Designing a minibinder against FadD13

The target is the long-chain-fatty-acid--CoA ligase FadD13 from Actinomycetes.

Target sequence: MTGAATVPVVLIERMQTELDIDIVLTAYGLTESGGFATMCRPDDDPVTVATTCGRPIADFELRIGDRDEVLLRGPNVMLGYLDDPEATAATIDADGWLHTGDVGKLDAAGNLQITDRLKDMYICGGFNVYPAEVEQVLVRLDGVVDAAVVGVPDERLGEVGRAFVVVRPDSGLDEQAVIAYTREHLANFKTPRSVRFVDELPRNAGGKVVKPLLRELV

Starting binder sequence: SPRRPRQLVILRRSDDEAEAFMRAIRAGRVDDATVSRLAFVVDDDELLRDPEAALARIRELKRRR

Predicted complex (target, then binder):
């Protein structure tokens, strides 16, 4: 599971067989990195291509920092934001590491998986919760069409999860059933404390949920 | 600034230059200009959101080249 979506192996196979495409690779990069910083290799197995962003290219170094943030250092990293040294210093640290704002992890071979955006993380009782992990569990529940999770304030725990869920009309799901399901599949601190049923999730032109708008529905 | 999700790099079936490009990728020595010239780049969230529409778009991109 990742915050940046994971392409199923079957879709890669369909591109190869139905569209006659020999090579499909996955890659990761930012405007701030000057383009791609990681890429799968042609010999990587289909699962690696489907589930990771590969290993460094173009002389990039890759590290996982505090709160599991993906850090990049390399020759193509931007010099800074125009006329904004405060934003630049907040993004590129004194050692030259670009703080991507993405959460990720490395497998044993050094392949990068992007699991969430750092800004979407919330802290429940001192524990980091990454909404994408909870969302992936939610969409496996029969009857759930779409899901998004945000952190909301809580007097005791600091923040707790609130799930916004789109369900099929005949699902019969209620808040208790959704919460119970997530409790069966996640540690307690990751389980949402409330569920809101909505007709659709607000998405931008790129298809991503606009979580600030969900927070306003409170 | 534009957000850069995980992306698929879809290499066109091609000849001598594609083989040199594949060798460069294996060595980890690729540049974005070469990727743009020899490959289609597709956001993976487009594929996950609507796989059939995304495959249709990739088919169209391949046909135009």
């Amino acid at each position: 599971m990742t915050g940046a979506a994971t392409v199923p192996v079957v879709l890669i196979e369909r591109m190869q067989t139905e569209l006659d495409i020999d090579i499909v690779l996955t890659a990761y990069g930012l405007t701030e990195s000057g383009g791609f910083a990681t890429m799968c290799r042609p010999d990587d197995d289909p699962v690696t291509v489907a589930t990771t962003c590969g290993r460094p290219i173009a002389d990039f170094e890759l590290r996982i920092g505090d709160r599991d943030e993906v850090l990049l250092r390399g020759p193509n990293v931007m010099l800074g934001y125009l006329d904004d040294p405060e934003a630049t210093a907040a993004t590129i640290d004194a050692d030259g590491w670009l703080h991507t704002g993405d959460v990720g992890k490395l497998d044993a071979a050094g392949n990068l998986q992007i699991t969430d955006r750092l800004k979407d993380m919330y802290i429940c009782g001192g524990f980091n919760v990454y909404p994408a992990e909870v969302e992936q569990v939610l969409v496996r529940l029969d009857g759930v069409v779409d899901a998004a999770v945000v952190g909301v304030p809580d007097e005791r725990l600091g923040e707790v999860g609130r799930a916004f869920v789109v369900v099929r009309p005949d699902s019969g799901l209620d808040e208790q059933a959704v919460i119970a399901y997530t409790r069966e599949h996640l540690a307690n601190f990751k389980t949402p404390r409330s569920v809101r049923f909505v007709d659709e999730l607000p998405r931008n032109a790129g298809g991503k949920v606009v979580k600030p708008l969900l927070r306003e529905l409170v | 600034s534009p957000r850069r999700p995980r992306q698929l790099v879809i290499l066109r079936r091609s000849d001598d230059e594609a083989e040199a490009f594949m060798r460069a990728i294996r060595a980890g020595r690729v540049d974005d200009a070469t990727v743009s010239r020899l490959a289609f780049v597709v956001d993976d969230d487009e594929l996950l959101r609507d796989p059939e529409a995304a495959l249709a778009r990739i088919r169209e991109l391949k046909r135009r080249r």

Every structure and every effect on binding described here comes from computation rather than experiment.

Does R59L make the binder–target association less stable? No, predicted stability is about the same. In the binder's fourth helix, arginine and leucine both rest against target L19, which suggests that this contact needs only a stretch of hydrocarbon. The starting design remains the parent, the one on which replacements are made and against which they are judged.

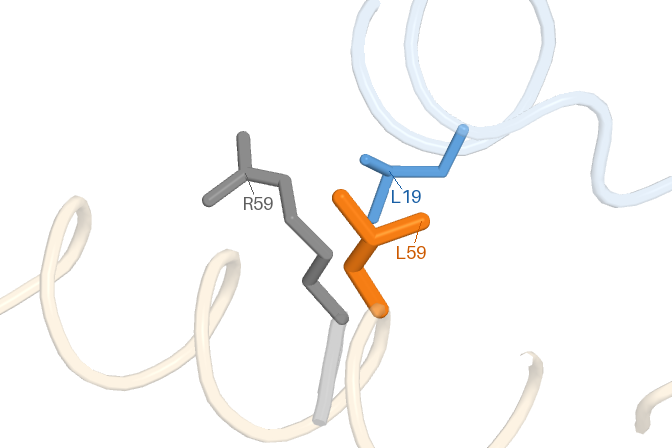
R59L beside target L19, with the old side chain in gray, the new one in orange and the target in blue. Only one of the repeated predictions is pictured each time, with dashes for its possible hydrogen bonds; the text follows the consensus of the predictions, so the two can differ.

Can the R4L design out-bind the parent? No, it is predicted to tie. The arginine, in the binder's opening loop, grazes target Y28 and G29, while leucine only brushes target I114. Binder V35 gains a contact with target F36, to no evident benefit, and R4 stays.

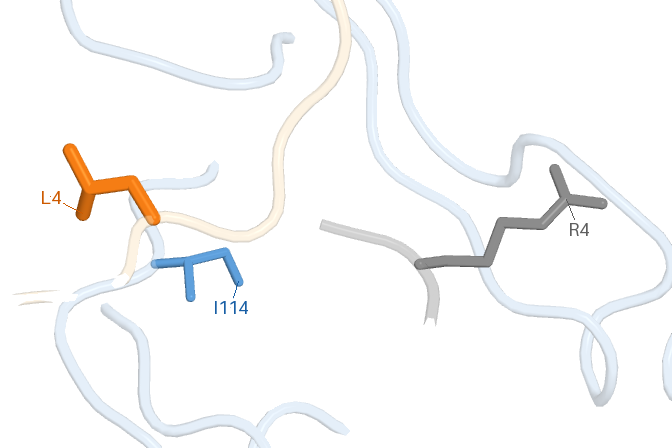
R4L near target I114, with the old binder laid onto the new pose.

How is binding affected by R4K? In the prediction, it isn't, really. Lysine keeps the positive charge and lies loosely along target Y28 to T31. Binder S1 adds a hydrogen bond to target E32 and binder L48 meets target M1, but these additions do not displace the parent.

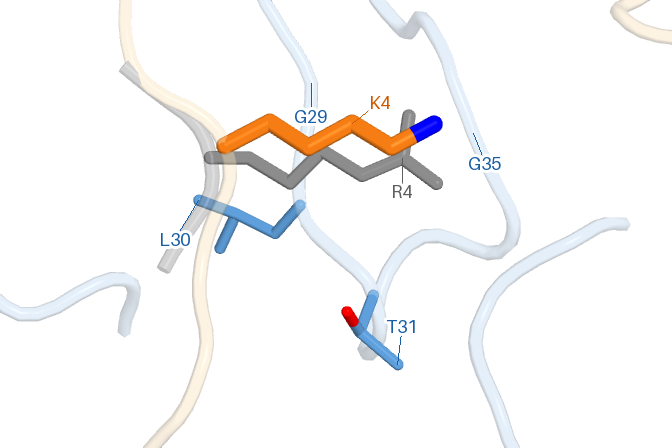
R4K with target G29, L30, T31 and G35.

What's the binding outcome of L11M? No meaningful shift is predicted. In the binder's first strand, either residue lies against target I23 and pairs with its backbone, so one hydrophobic side chain seems to stand in for the other. Binder K62 loses touch with target I21, and L11 is retained.

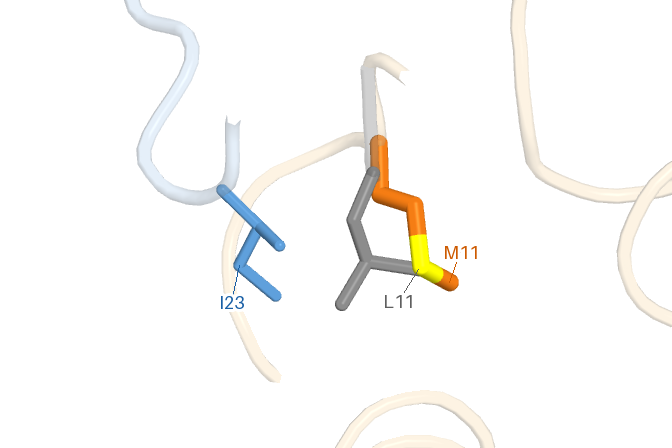
L11M beside target I23.

Is Q7L/E52D favourable or unfavourable for binding? Neither; it looks neutral in the model. Binder position 7, in the first strand, keeps its backbone hydrogen bond to target A27 and its contact with target F36. In the fourth helix, the shorter aspartate still forms a salt bridge with target R14. Binder V41 leaves target F36, and neither replacement is kept.

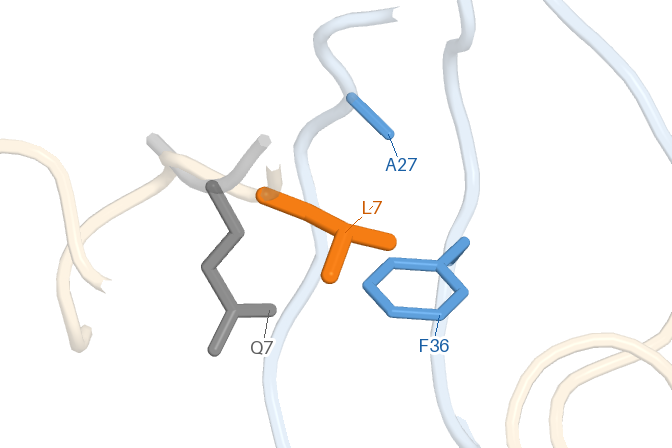
Q7L with target A27 and F36.

Is I10Y harmful or helpful? Neither, apparently, for predicted binding. The first-strand isoleucine nestles against target I21 and V24, whereas the bulkier tyrosine only skims target I21, D22 and I23. Binder K62 also loses target I21. The contacts do not explain why this looser fit costs so little, and the parent stands.

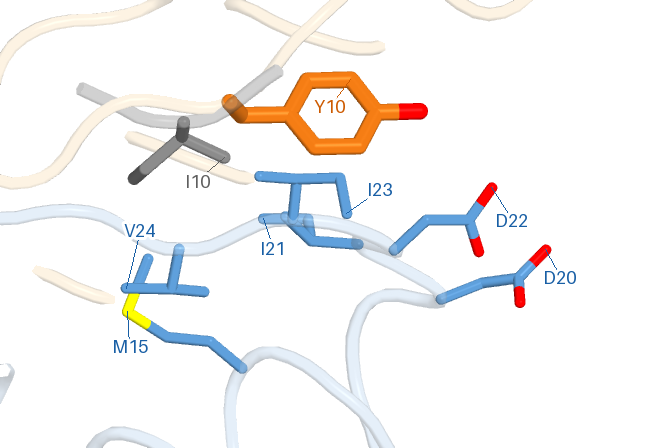
I10Y with target M15 and D20 through V24.

Does R12N/M22R make the association less stable? No, it is predicted to become more stable. In the first strand, R12 has no consistent partner, while N12 lightly touches target D22. In the first helix, M22 lies against target I23 and P42; R22 keeps the proline contact and forms a salt bridge with target D22. That charge pairing may help, even as binder R49 approaches the like-charged target R203, but the replacements come together and neither can take the credit alone. This design becomes the parent.

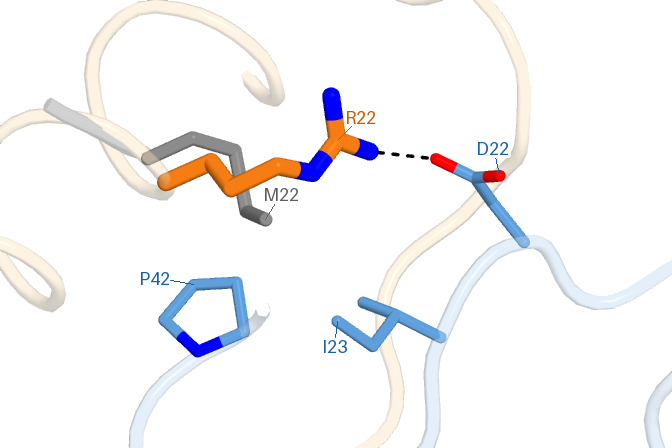
M22R with target D22, I23 and P42.

Can the S1M/R4P design out-bind this parent? No, the computed result is a tie. Neither serine nor methionine at the binder's tip holds on to the target. Proline trades the loop arginine's glancing contact with target G29 for packing against target K208. Neither replacement is carried forward.

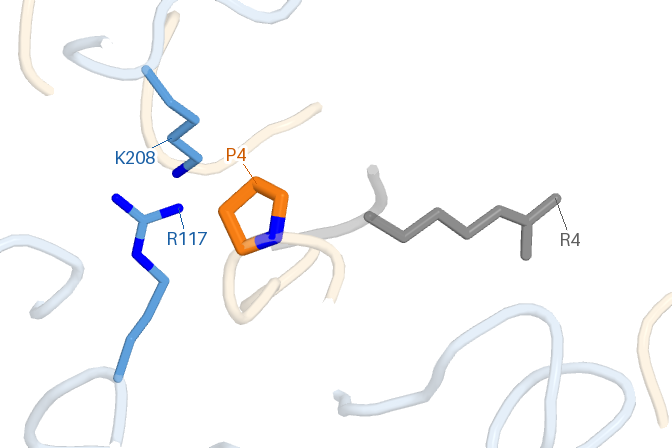
R4P with target R117 and K208, the old binder laid onto the new pose.

How is binding affected by V30F/D45L? Hardly at all, by prediction. The larger loop residue F30 keeps valine's contact with target M39 and also reaches target I57. In the third helix, L45 gives up aspartate's salt bridge with target K208 and meets target A5. Binder Q7, I10 and F21 gain packing, while binder I25 loses its hold on target M39 and R41. Gains and losses may cancel, and the parent is unchanged.

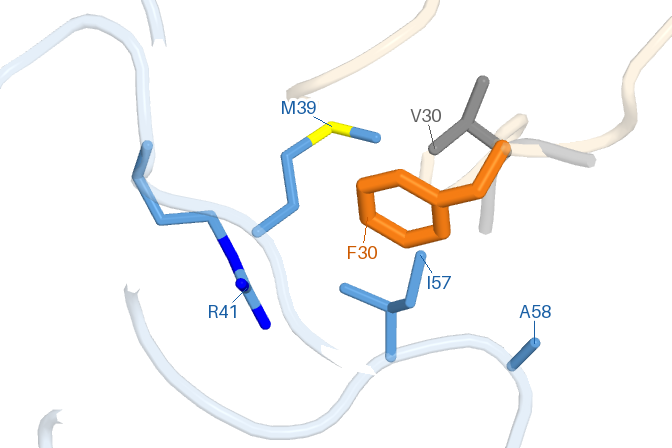
V30F with target M39, R41, I57 and A58.

What's the binding outcome of D44V? A large predicted improvement. The aspartate, in the binder's third helix, hardly reaches target A5 and V7, whereas valine settles against V7. A charged group is costly to strip of water beside such nonpolar residues, so a small hydrophobic side chain plausibly suits the spot better. Elsewhere, binder P5 gains target Y28 and binder V41 loses target F36. D44V joins R12N/M22R in the parent.

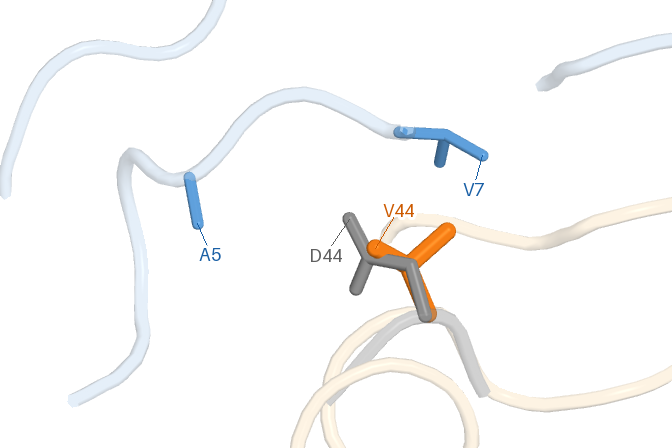
D44V with target A5 and V7.

Is P5M/R6N favourable or unfavourable? Neither; predicted binding holds level. In the opening loop, M5 loses proline's packing against target Y28 and only grazes target L30 and K208. N6 exchanges arginine's faint contacts with target A27 and Y28 for a backbone hydrogen bond to target G29. Binder R3 and V9 also gain contacts, yet the parent stays.

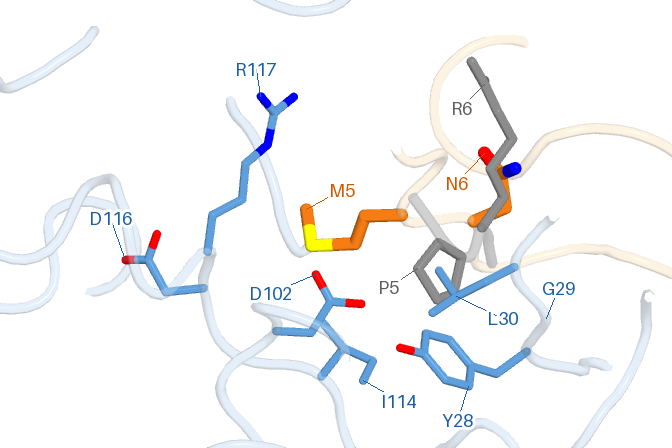
P5M/R6N with target Y28, G29, L30, D102 and nearby residues.

Is N12V harmful or helpful? Harmful, apparently, to modelled binding. Asparagine sits near target D22, but valine lies against target F36 and the binder shifts its pose. Binder R6 and Q7 now meet target D22, while binder R22 loses both its salt bridge there and its contact with target I23. A hydrophobic residue at this strand position may encourage a poorer placement. N12 is retained.

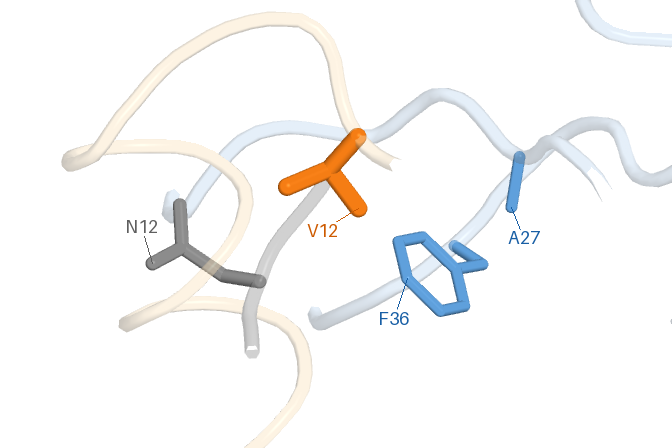
N12V with target A27 and F36, the old binder laid onto the new pose.

Does R6I make the association less stable? No, computed stability is about the same. In place of arginine's light touch on target A27 and Y28, isoleucine makes the backbone bond to target G29 that asparagine also makes, so this bond seems to need no particular side chain. Binder V9 and L11 pick up target M15 as binder L47 lets it go. The parent keeps R6.

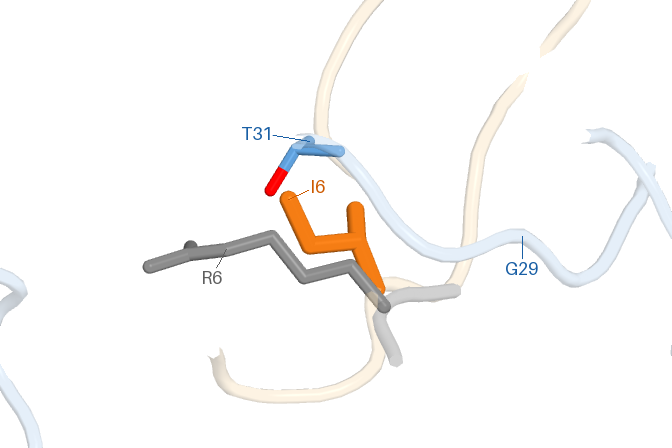
R6I with target G29 and T31.

Can the I10L/N12S design out-bind the parent? No, it is predicted to fall short. Binder I10 only brushes target I23 and V24, while L10 presses against target L25, T26 and F36. However, S12 loses asparagine's touch on target D22, and the binder sits in a different pose. Losing N12 may again matter, although the two strand replacements cannot be separated here. Both are dropped.

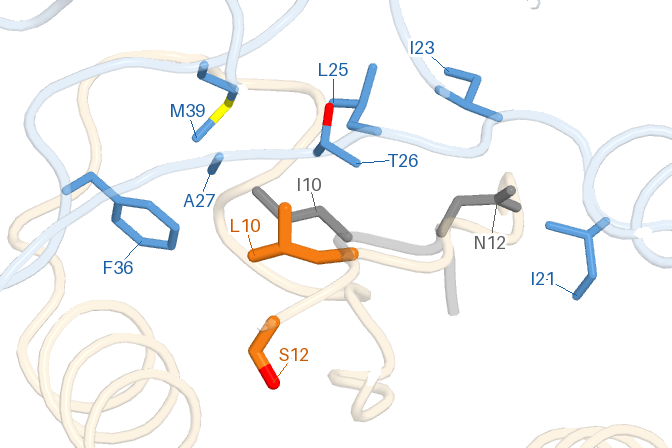
I10L/N12S with target I23, L25, T26, F36 and nearby residues.

How is binding affected by L8V? Positively, in the prediction. The first-strand leucine makes only slight contact with target L25 and T26. Valine pairs with the backbone of target A27 and fits against both that residue and target F36. Its β-branched side chain favours an extended strand, which may help the two chains line up. Binder R4 gains packing with target L30 and G35, and binder R6 takes over target Y28 from binder P5. The replacement is kept.

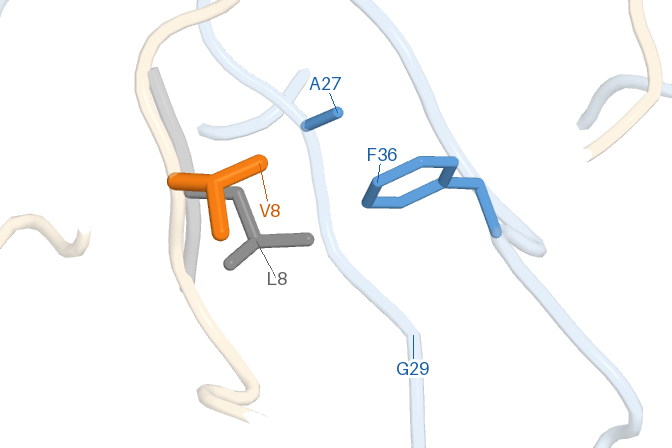
L8V with target A27, G29 and F36.

The best design overall carries L8V/R12N/M22R/D44V and is predicted to bind far better than the start, with a confidently modelled interface.

Final binder sequence: SPRRPRQVVILNRSDDEAEAFRRAIRAGRVDDATVSRLAFVVDVDELLRDPEAALARIRELKRRR

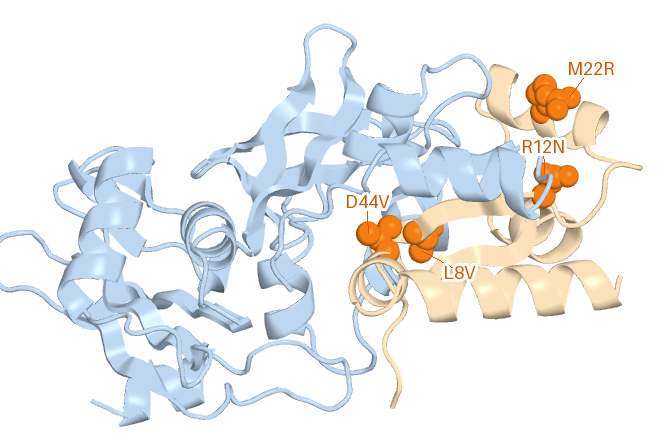
The whole final complex, with the target in pale blue, the binder in pale orange and the side chains that differ from the start as orange spheres.

What, then, does this target want from a binder? The predictions favour a strand paired backbone to backbone with the target's own: binder V8, I10 and N12 bond to target A27, L25 and I23, a register one residue along from the start. They favour valine at position 8, hydrophobic side chains at 10 and 11 to cover target F36, M39 and M15, and asparagine at 12, whose polar side chain can bond to the target backbone.

Around that strand, the clearest predicted preference is for a small hydrophobic residue at binder position 44, against target V7. Arginine at 22 is favoured together with N12, although in the final model it lies against target I23 and P42 without its salt bridge. That model also rests on nonpolar contacts from binder I25 and V30 to target M39, and from binder L47 and L55 to target M15. Binder R26, D45 and E52 form salt bridges with target D43, K208 and R14, respectively, though none is shown to be essential.

The predictions argue against aspartate at binder position 44 and against strand changes that give up N12, which come with altered poses and weaker computed binding. The replacements tried in the opening loop and fourth helix make little predicted difference, even when they add contacts.